# Substitutions in a nanobody directed at an Actinomycetes VOC family protein

The target was a VOC family protein from Actinomycetes.

Target sequence: MARLHDIVIDCARPAVTARFWAAALDGYAVAPYDDAELARLRALGIAGPEDDPTVLVEPRGVGPRLWCRLVPEPKRTRNRLHLDLVSPAPP

Starting nanobody, numbered sequentially along the chain: QVQLQESGGGLVQAGGSLRLSCAASGSTSLIIYMGWYRQAPGKEREFVAGILSTGSTNYADSVKGRFTISRDNDTVYLQMNSLKPEDTAVYYCAALAYLSPSSPFFSQYWGQGTQVTVSS

Computed backbone of the complex, before any changes:
Amino acid sequence: MARLHDIVIDCARPAVTARFWAAALDGYAVAPYDDAELARLRALGIAGPEDDPTVLVEPRGVGPRLWCRLVPEPKRTRNRLHLDLVSPAPP
Amino acid sequence: QVQLQESGGGLVQAGGSLRLSCAASGSTSLIIYMGWYRQAPGKEREFVAGILSTGSTNYADSVKGRFTISRDNDTVYLQMNSLKPEDTAVYYCAALAYLSPSSPFFSQYWGQGTQVTVSS
Repeated sequence: MARLHDIVIDCARPAVTARFWAAALDGYAVAPYDDAELARLRALGIAGPEDDPTVLVEPRGVGPRLWCRLVPEPKRTRNRLHLDLVSPAPP
Repeated sequence: QVQLQESGGGLVQAGGSLRLSCAASGSTSLIIYMGWYRQAPGKEREFVAGILSTGSTNYADSVKGRFTISRDNDTVYLQMNSLKPEDTAVYYCAALAYLSPSSPFFSQYWGQGTQVTVSS
């Protein structure tokens, strides 16, 4: 039993990329930062949501969650964003 | 999976400077954040400074303008200037690293600590 649950997008600026996809995809929004989530960031030494290394973009209804995660090495391998988000096969 | 080793602690007079180093080994390609925390006797461990793989830095208010964090490959440095007796603590290096190359989840790793003592 395998279902698409999470899509992971490697990016240079997770918060920026997350806002882009939330705006581009109907029915998706950046997961809100309540007091508990802000406390989690603070405990990890992260200044705030703009510096969160793993930003969640979640569906309002049914659909996979999108994780925009900070690349571990700034100039490692480029990730192709369209590979994980395209329903039809790439050309 | 990540091991951290601090160095550079010691005894220094107030107003002096000290430079801490933290070398990471193991699965270092998965590290997205390195930082410094400190703990004085009888107090809770507190955040000092951190640096993301982007180069973005964050500082506790108590050290802004006096401490500078920097990174060179898998080593992070903390330059500590204008030291005060209240900076006396054990300083710990920490890192956040993804659980795997494809995971959005990470773990936090700690060094053993290095003592900094600032005499008046």

All structures and binding outcomes described here were computed rather than measured.

## CDR2 and the target surface around Leu70

The first variant was L52F+T54N+S102N. In the binder's CDR2, Leu52 had packed against target Asp51 and Leu70, and Thr54 against target Leu70, while Ser102 in CDR3 had only grazed target Val8 and Arg69. The combination was predicted to be beneficial and became the incumbent, the design on which further variants were built. Phe52 added contacts with target Ile46 and Pro53, Asn54 added a hydrogen bond to the backbone of target Ala12, and Asn102 stayed peripheral. The CDR2 gains plausibly outweighed some packing lost by binder Asn58 and Tyr98, although their shares could not be separated.

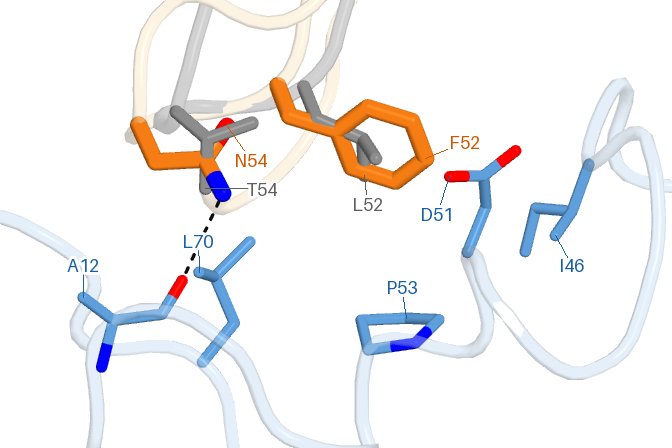
L52F and T54N, with old side chains in gray and new ones in orange, beside target Ala12, Ile46, Asp51, Pro53 and Leu70 in blue. In every panel, a dashed line is a polar contact in that particular model; the text goes by what most predictions agree on, which may be fewer bonds.

## CDR3 and CDR1

Y98D replaced a CDR3 tyrosine that lay against target Thr54, Arg69 and Pro72 and hydrogen-bonded to the backbone of target Leu70. With this substitution, the nanobody was predicted to bind far worse, and the incumbent was kept. Asp98 formed a salt bridge with target Arg69 but retained neither the packing nor the hydrogen bond. A charge pair was apparently poor compensation for a ring spanning several target residues.

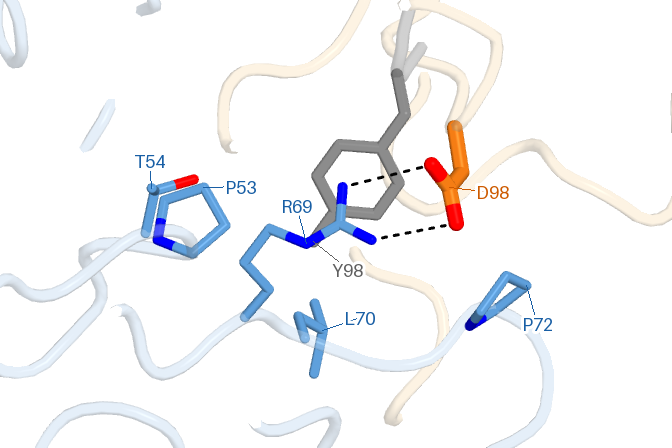
Y98D with target Thr54, Arg69, Leu70 and Pro72.

L30F+I32V+Y98F altered the same tyrosine and two CDR1 residues: Leu30, which brushed target Pro72, and Ile32, which rested on target Pro53 and Pro72. The variant's affinity was estimated to be lower than the incumbent's. Phe30 remained marginal, and Val32 traded target Pro72 for Leu70. Phe98 still met target Arg69 and Pro72 but lost target Thr54 and the backbone hydrogen bond. The missing hydroxyl probably contributed, though its effect was not isolated.

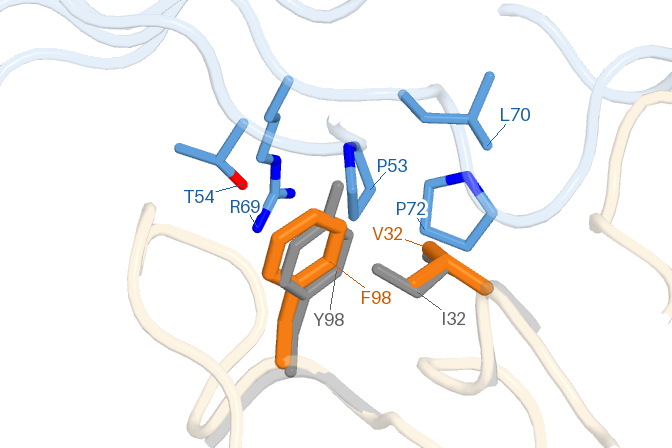
Y98F and I32V among target Pro53, Thr54, Arg69, Leu70 and Pro72.

N102S restored the original serine where the binder's asparagine made only glancing contact with target Val8 and Arg69. Modelled binding was essentially unaltered, and the incumbent kept Asn102. The serine touched the same residues just as lightly, which suggested that the first variant had owed its advantage to the CDR2 substitutions.

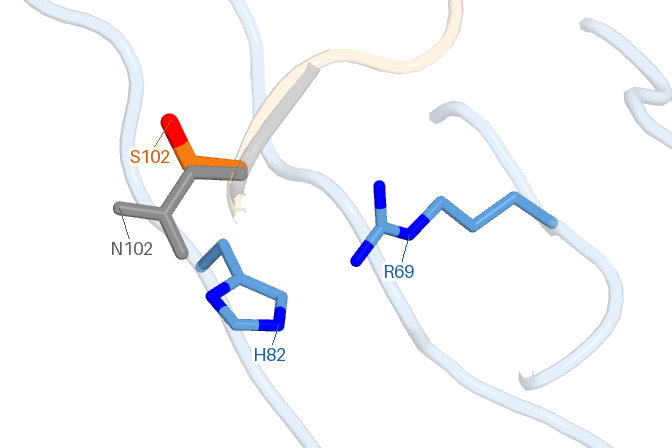
N102S near target Arg69 and His82.

S29Y+Y33S+Y98I changed binder Ser29, at the fringe of target Pro72 and Glu73; Tyr33, which packed against target Gly45 and hydrogen-bonded to its backbone; and Tyr98, beside target Arg69. Relative to the incumbent, it was predicted to reduce affinity sharply and was dropped. The nanobody could not be placed reliably on the target, so no new contacts could be assigned. Removing two interface tyrosines at once may have left too little to hold it in position.

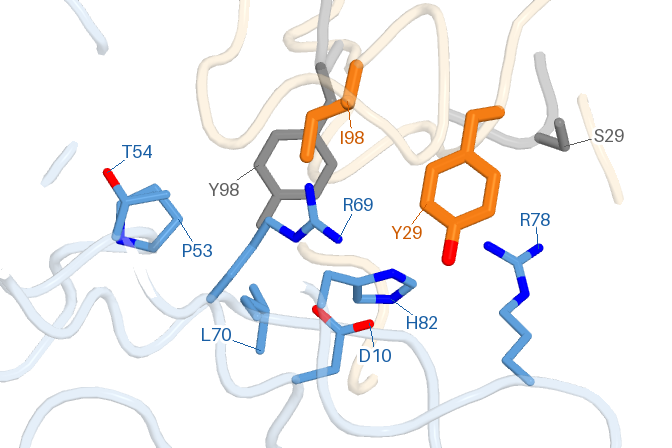
Y98I and S29Y, shown with target residues including Pro53, Thr54, Arg69 and Leu70.

Y33M changed only the CDR1 tyrosine that packed and hydrogen-bonded at target Gly45. There was reason to expect stronger binding, and this variant became the incumbent. Met33 kept the packing without the hydrogen bond, and binder Phe52 lost contact with target Pro53. The contacts alone did not explain the gain, but a flexible methionine may have fitted this loop more easily than a rigid ring.

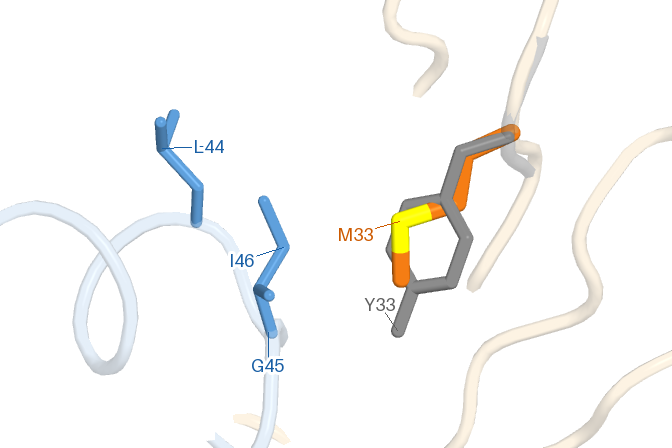
Y33M beside target Leu44, Gly45 and Ile46.

## Phenylalanine contacts in CDR3 and CDR2

In L30F+S103E+F106V, the replaced binder residues were Leu30, at the edge of target Pro72; Ser103, whose backbone hydrogen-bonded to target Arg69; and Phe106, which covered target Leu44, Pro53 and Thr54. The computed verdict was strongly detrimental. Phe30 remained peripheral and Glu103 kept the backbone bond, but Val106 scarcely reached target Thr54, and binder Tyr98 and Pro104 also lost packing. Uncovering the largely nonpolar patch beneath Phe106 was the likeliest cause, although the other substitutions could not be excluded.

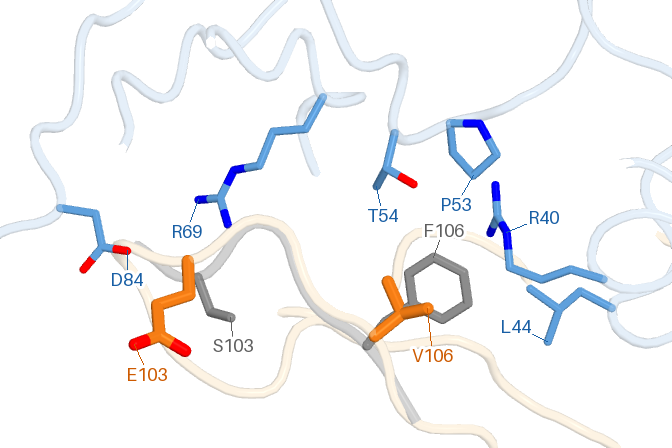
F106V and S103E with target residues including Leu44, Pro53, Thr54 and Arg69.

F52N put a small amide in place of the CDR2 ring that now lay against target Ile46 and Leu70. The nanobody was expected to bind worse with this change, so Phe52 stayed. Asn52 held on to target Leu70 but no longer reached Ile46. Bridging these two aliphatic side chains appeared to call for a large hydrophobic residue.

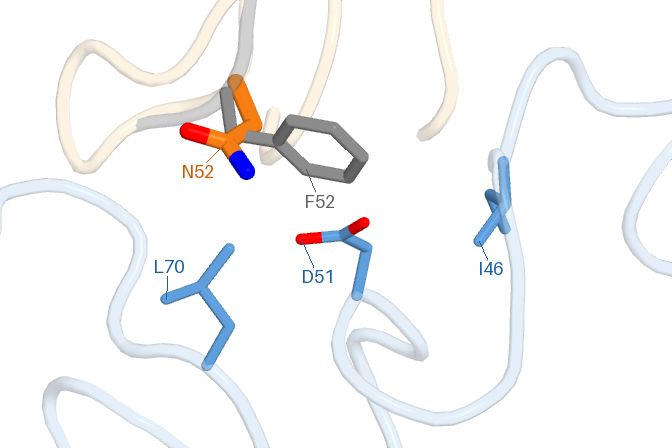
F52N with target Ile46, Asp51 and Leu70.

F105M replaced the CDR3 phenylalanine that leaned on target Trp67. Its estimated affinity was close to that of the incumbent, which was retained. Met105 found no persistent partner on the target, so the aromatic contact seemed to have contributed little. A contact can be present in a structure without adding much to its stability.

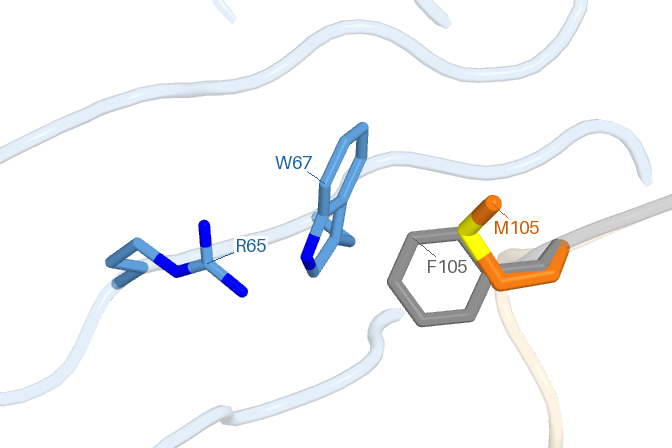
F105M near target Arg65 and Trp67.

## Binder position 58 and the target's Gly45 loop

N58I removed a CDR2 asparagine that hydrogen-bonded to the backbone of target Gly45. It produced much weaker predicted binding. Ile58 packed against target Gly45 and Ile46, but the hydrogen bond was gone. Binder Met33 also lost its packing and Tyr37 its hydrogen bond at target Gly45, and binder Gln108 parted from target Leu44. The asparagine may therefore have helped to position this stretch of the target against several binder residues.

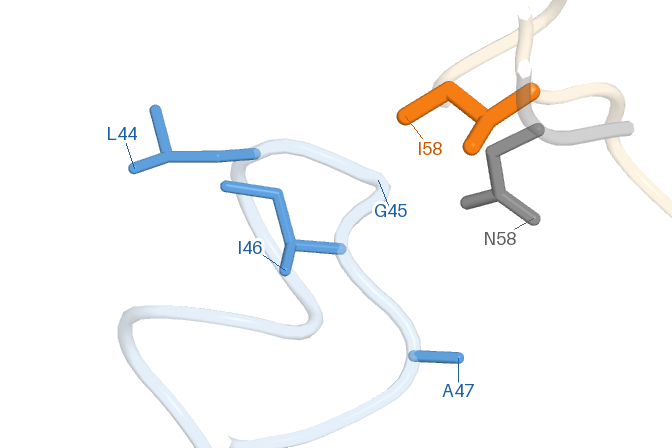
N58I beside target Leu44, Gly45, Ile46 and Ala47.

F52L+N58K+Y98W changed that asparagine together with binder Phe52, which bridged target Ile46 and Leu70, and Tyr98, which spanned target Thr54, Arg69 and Pro72. It was predicted to reduce affinity greatly compared with the incumbent. No dependable bound arrangement emerged, so contacts could not explain the loss. All three positions had been sensitive to single substitutions, and any of them could have contributed.

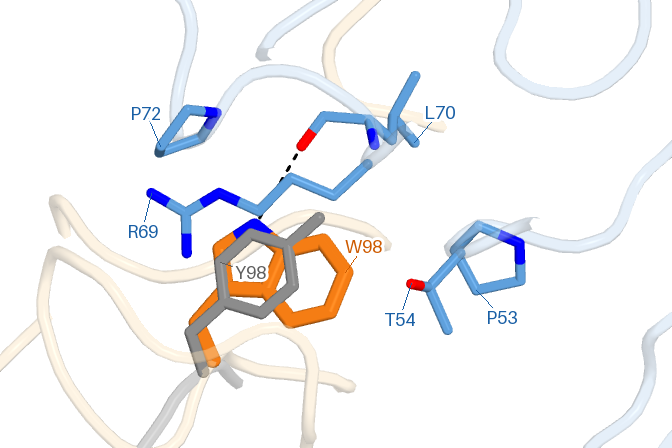
Y98W with target Pro53, Thr54, Arg69, Leu70 and Pro72.

N58M exchanged the amide bonded to target Gly45 for a flexible, unbranched side chain. The calculations gave reason to expect far weaker binding. Met58 lay against target Ile46 and Ala47 without the hydrogen bond, and binder Gln108 again lost target Leu44. Because methionine fared like isoleucine, the missing polar interaction was a better explanation than side-chain branching.

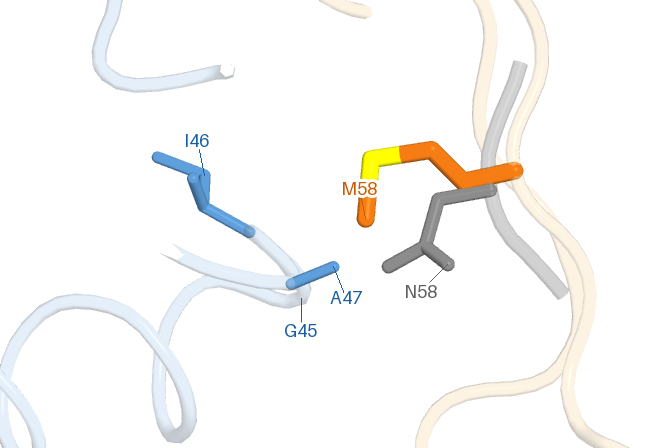
N58M beside target Gly45, Ile46 and Ala47.

## Polar contacts of CDR3 and CDR2

M33L+N54T+N102S altered binder Met33, which rested on target Gly45; Asn54, which bonded to the backbone of target Ala12 and touched Leu70; and Asn102, which in this incumbent's model packed against and hydrogen-bonded to target His82. The set was predicted to be detrimental. Leu33 only skimmed target Leu44, Gly45 and Ile46, while binder Thr54 and Ser102 kept their packing but lost the hydrogen bonds. Since N102S alone had been neutral earlier, the changes at 33 and 54 were the more probable causes.

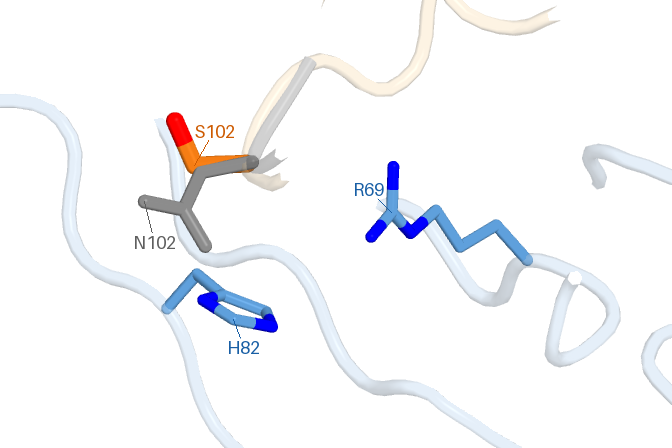
N102S, one of this variant's substitutions, with target Arg69 and His82.

N102D placed a negative charge at the binder position that contacted target His82. With it, the nanobody was predicted to bind about equally well, and the incumbent stood. Asp102 lost the histidine and made only slight contact with target Val8 and Arg69. Together with the serine result, this implied that the His82 interaction was dispensable.

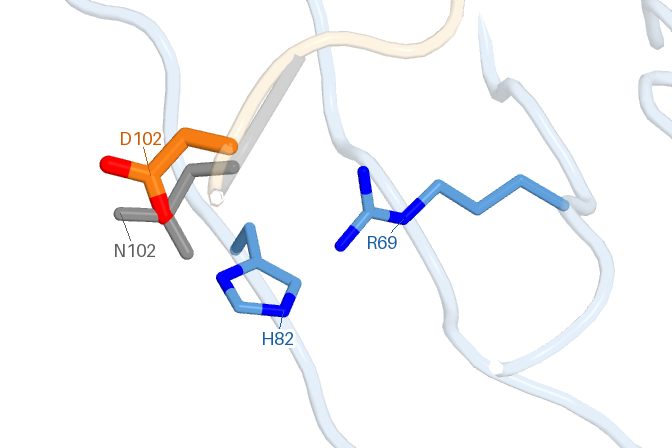
N102D near target Arg69 and His82.

N58L replaced the asparagine bonded to target Gly45 with a nonpolar residue of similar size and shape. Affinity was estimated to be far below the incumbent's. Leu58 touched target Ile46 but made no hydrogen bond, and binder Met33, Tyr37 and Gln108 lost the same contacts as with isoleucine. The close match in shape strengthened the inference that the amide's hydrogen bonding was what mattered.

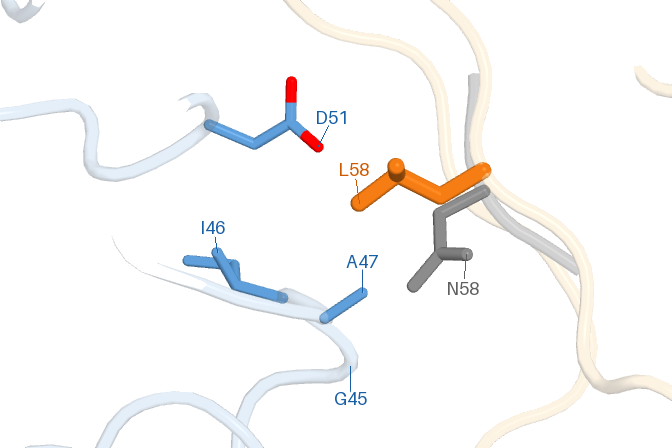
N58L with target Gly45, Ile46, Ala47 and Asp51.

L30Y+N54V+L96M changed binder Leu30, which grazed target Pro72; Asn54, which engaged target Ala12 and Leu70; and Leu96 in CDR3, which sat against target Leu44. The result was much weaker modelled binding. Tyr30 stayed marginal, and Val54 and Met96 kept their packing partners, but the bond to target Ala12 disappeared. Binder Tyr37 also lost its bond to target Gly45, and Phe106 its contact with target Pro53. Several small disruptions may have added up, with no single substitution shown to be responsible.

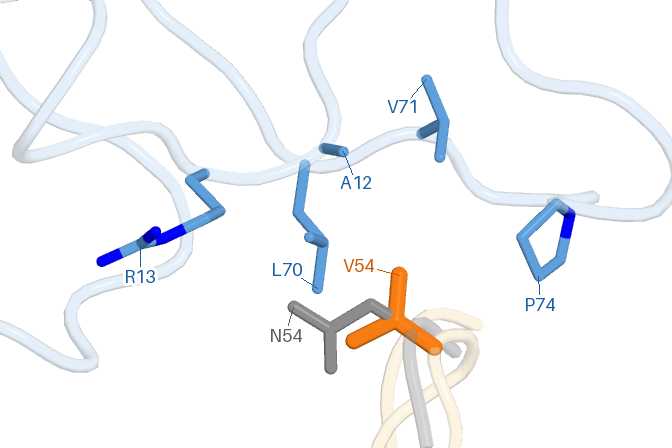
N54V among target Ala12, Arg13, Leu70, Val71 and Pro74.

N54W+L96F+Y98K enlarged the binder residues facing target Ala12 and Leu44 and put a lysine in place of the tyrosine lying against target Arg69. It was predicted to reduce affinity far below that of the incumbent. The modelling settled on no trustworthy complex, leaving the cause uncertain. Crowding by the new rings, loss of the tyrosine and a positive charge near the arginine were all plausible.

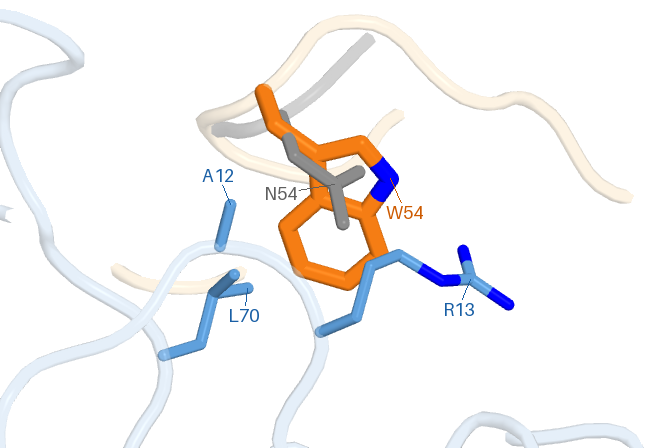
N54W, with the variant laid onto the incumbent's pose, beside target Ala12, Arg13 and Leu70.

S53W replaced a CDR2 serine that hydrogen-bonded to the backbone of target Val71 and touched Pro72. Binding was expected to be weaker, and the serine was kept. Trp53 still met target Pro72 but lost the hydrogen bond. Next to it, binder Asn54 lost its bond to target Ala12, and Phe52 traded target Ile46 for Pro53. The bulky indole probably displaced a loop that the serine had allowed to sit close.

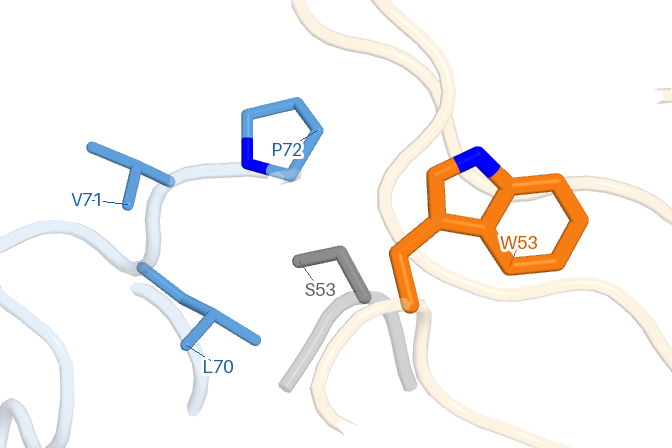
S53W with target Leu70, Val71 and Pro72.

## The interface as a whole

The best design carried Y33M+L52F+T54N+S102N. It was predicted to bind far better than the starting nanobody, and its interface was modelled with confidence.

Final sequence: QVQLQESGGGLVQAGGSLRLSCAASGSTSLIIMMGWYRQAPGKEREFVAGIFSNGSTNYADSVKGRFTISRDNDTVYLQMNSLKPEDTAVYYCAALAYLSPNSPFFSQYWGQGTQVTVSS

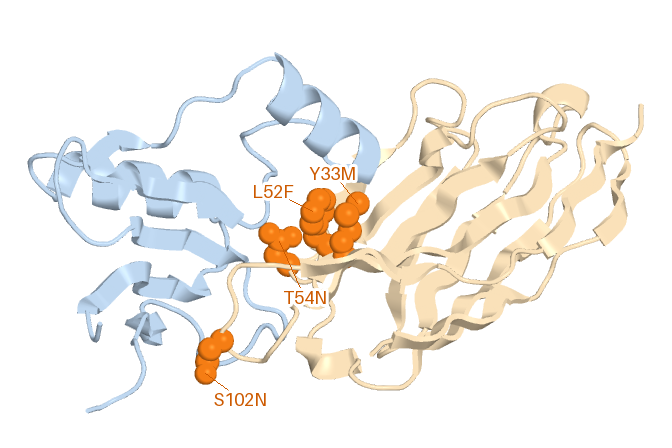
The final complex, with the target in pale blue, the binder in pale orange and the side chains that differ from the start as orange spheres.

The predictions favored a binder that hydrogen-bonded to the exposed backbone of the target's loops. The clearest case was Asn58 at target Gly45, where isoleucine, methionine and leucine were each heavily penalized. Small polar residues also appeared to suit binder positions 53 and 54, facing target Val71 and Ala12, although 54 was changed only in combinations. Framework Tyr37 bonded to the backbone of target Ala43 to Gly45 but was never varied.

Around these bonds, the predictions favored large side chains that bridged several target residues: tyrosine at 98 across target Thr54, Arg69 and Pro72, phenylalanine at 52 between target Ile46 and Leu70, and probably phenylalanine at 106 over target Leu44 and Pro53. Methionine was preferred at 33, against target Gly45. Binder positions 102 and 105 tolerated the substitutions tried. The changes to avoid were trading a backbone hydrogen bond for nonpolar packing at 58, adding bulk at 53, and replacing the rings at 52 or 98 with small polar or charged residues, even where a salt bridge could form.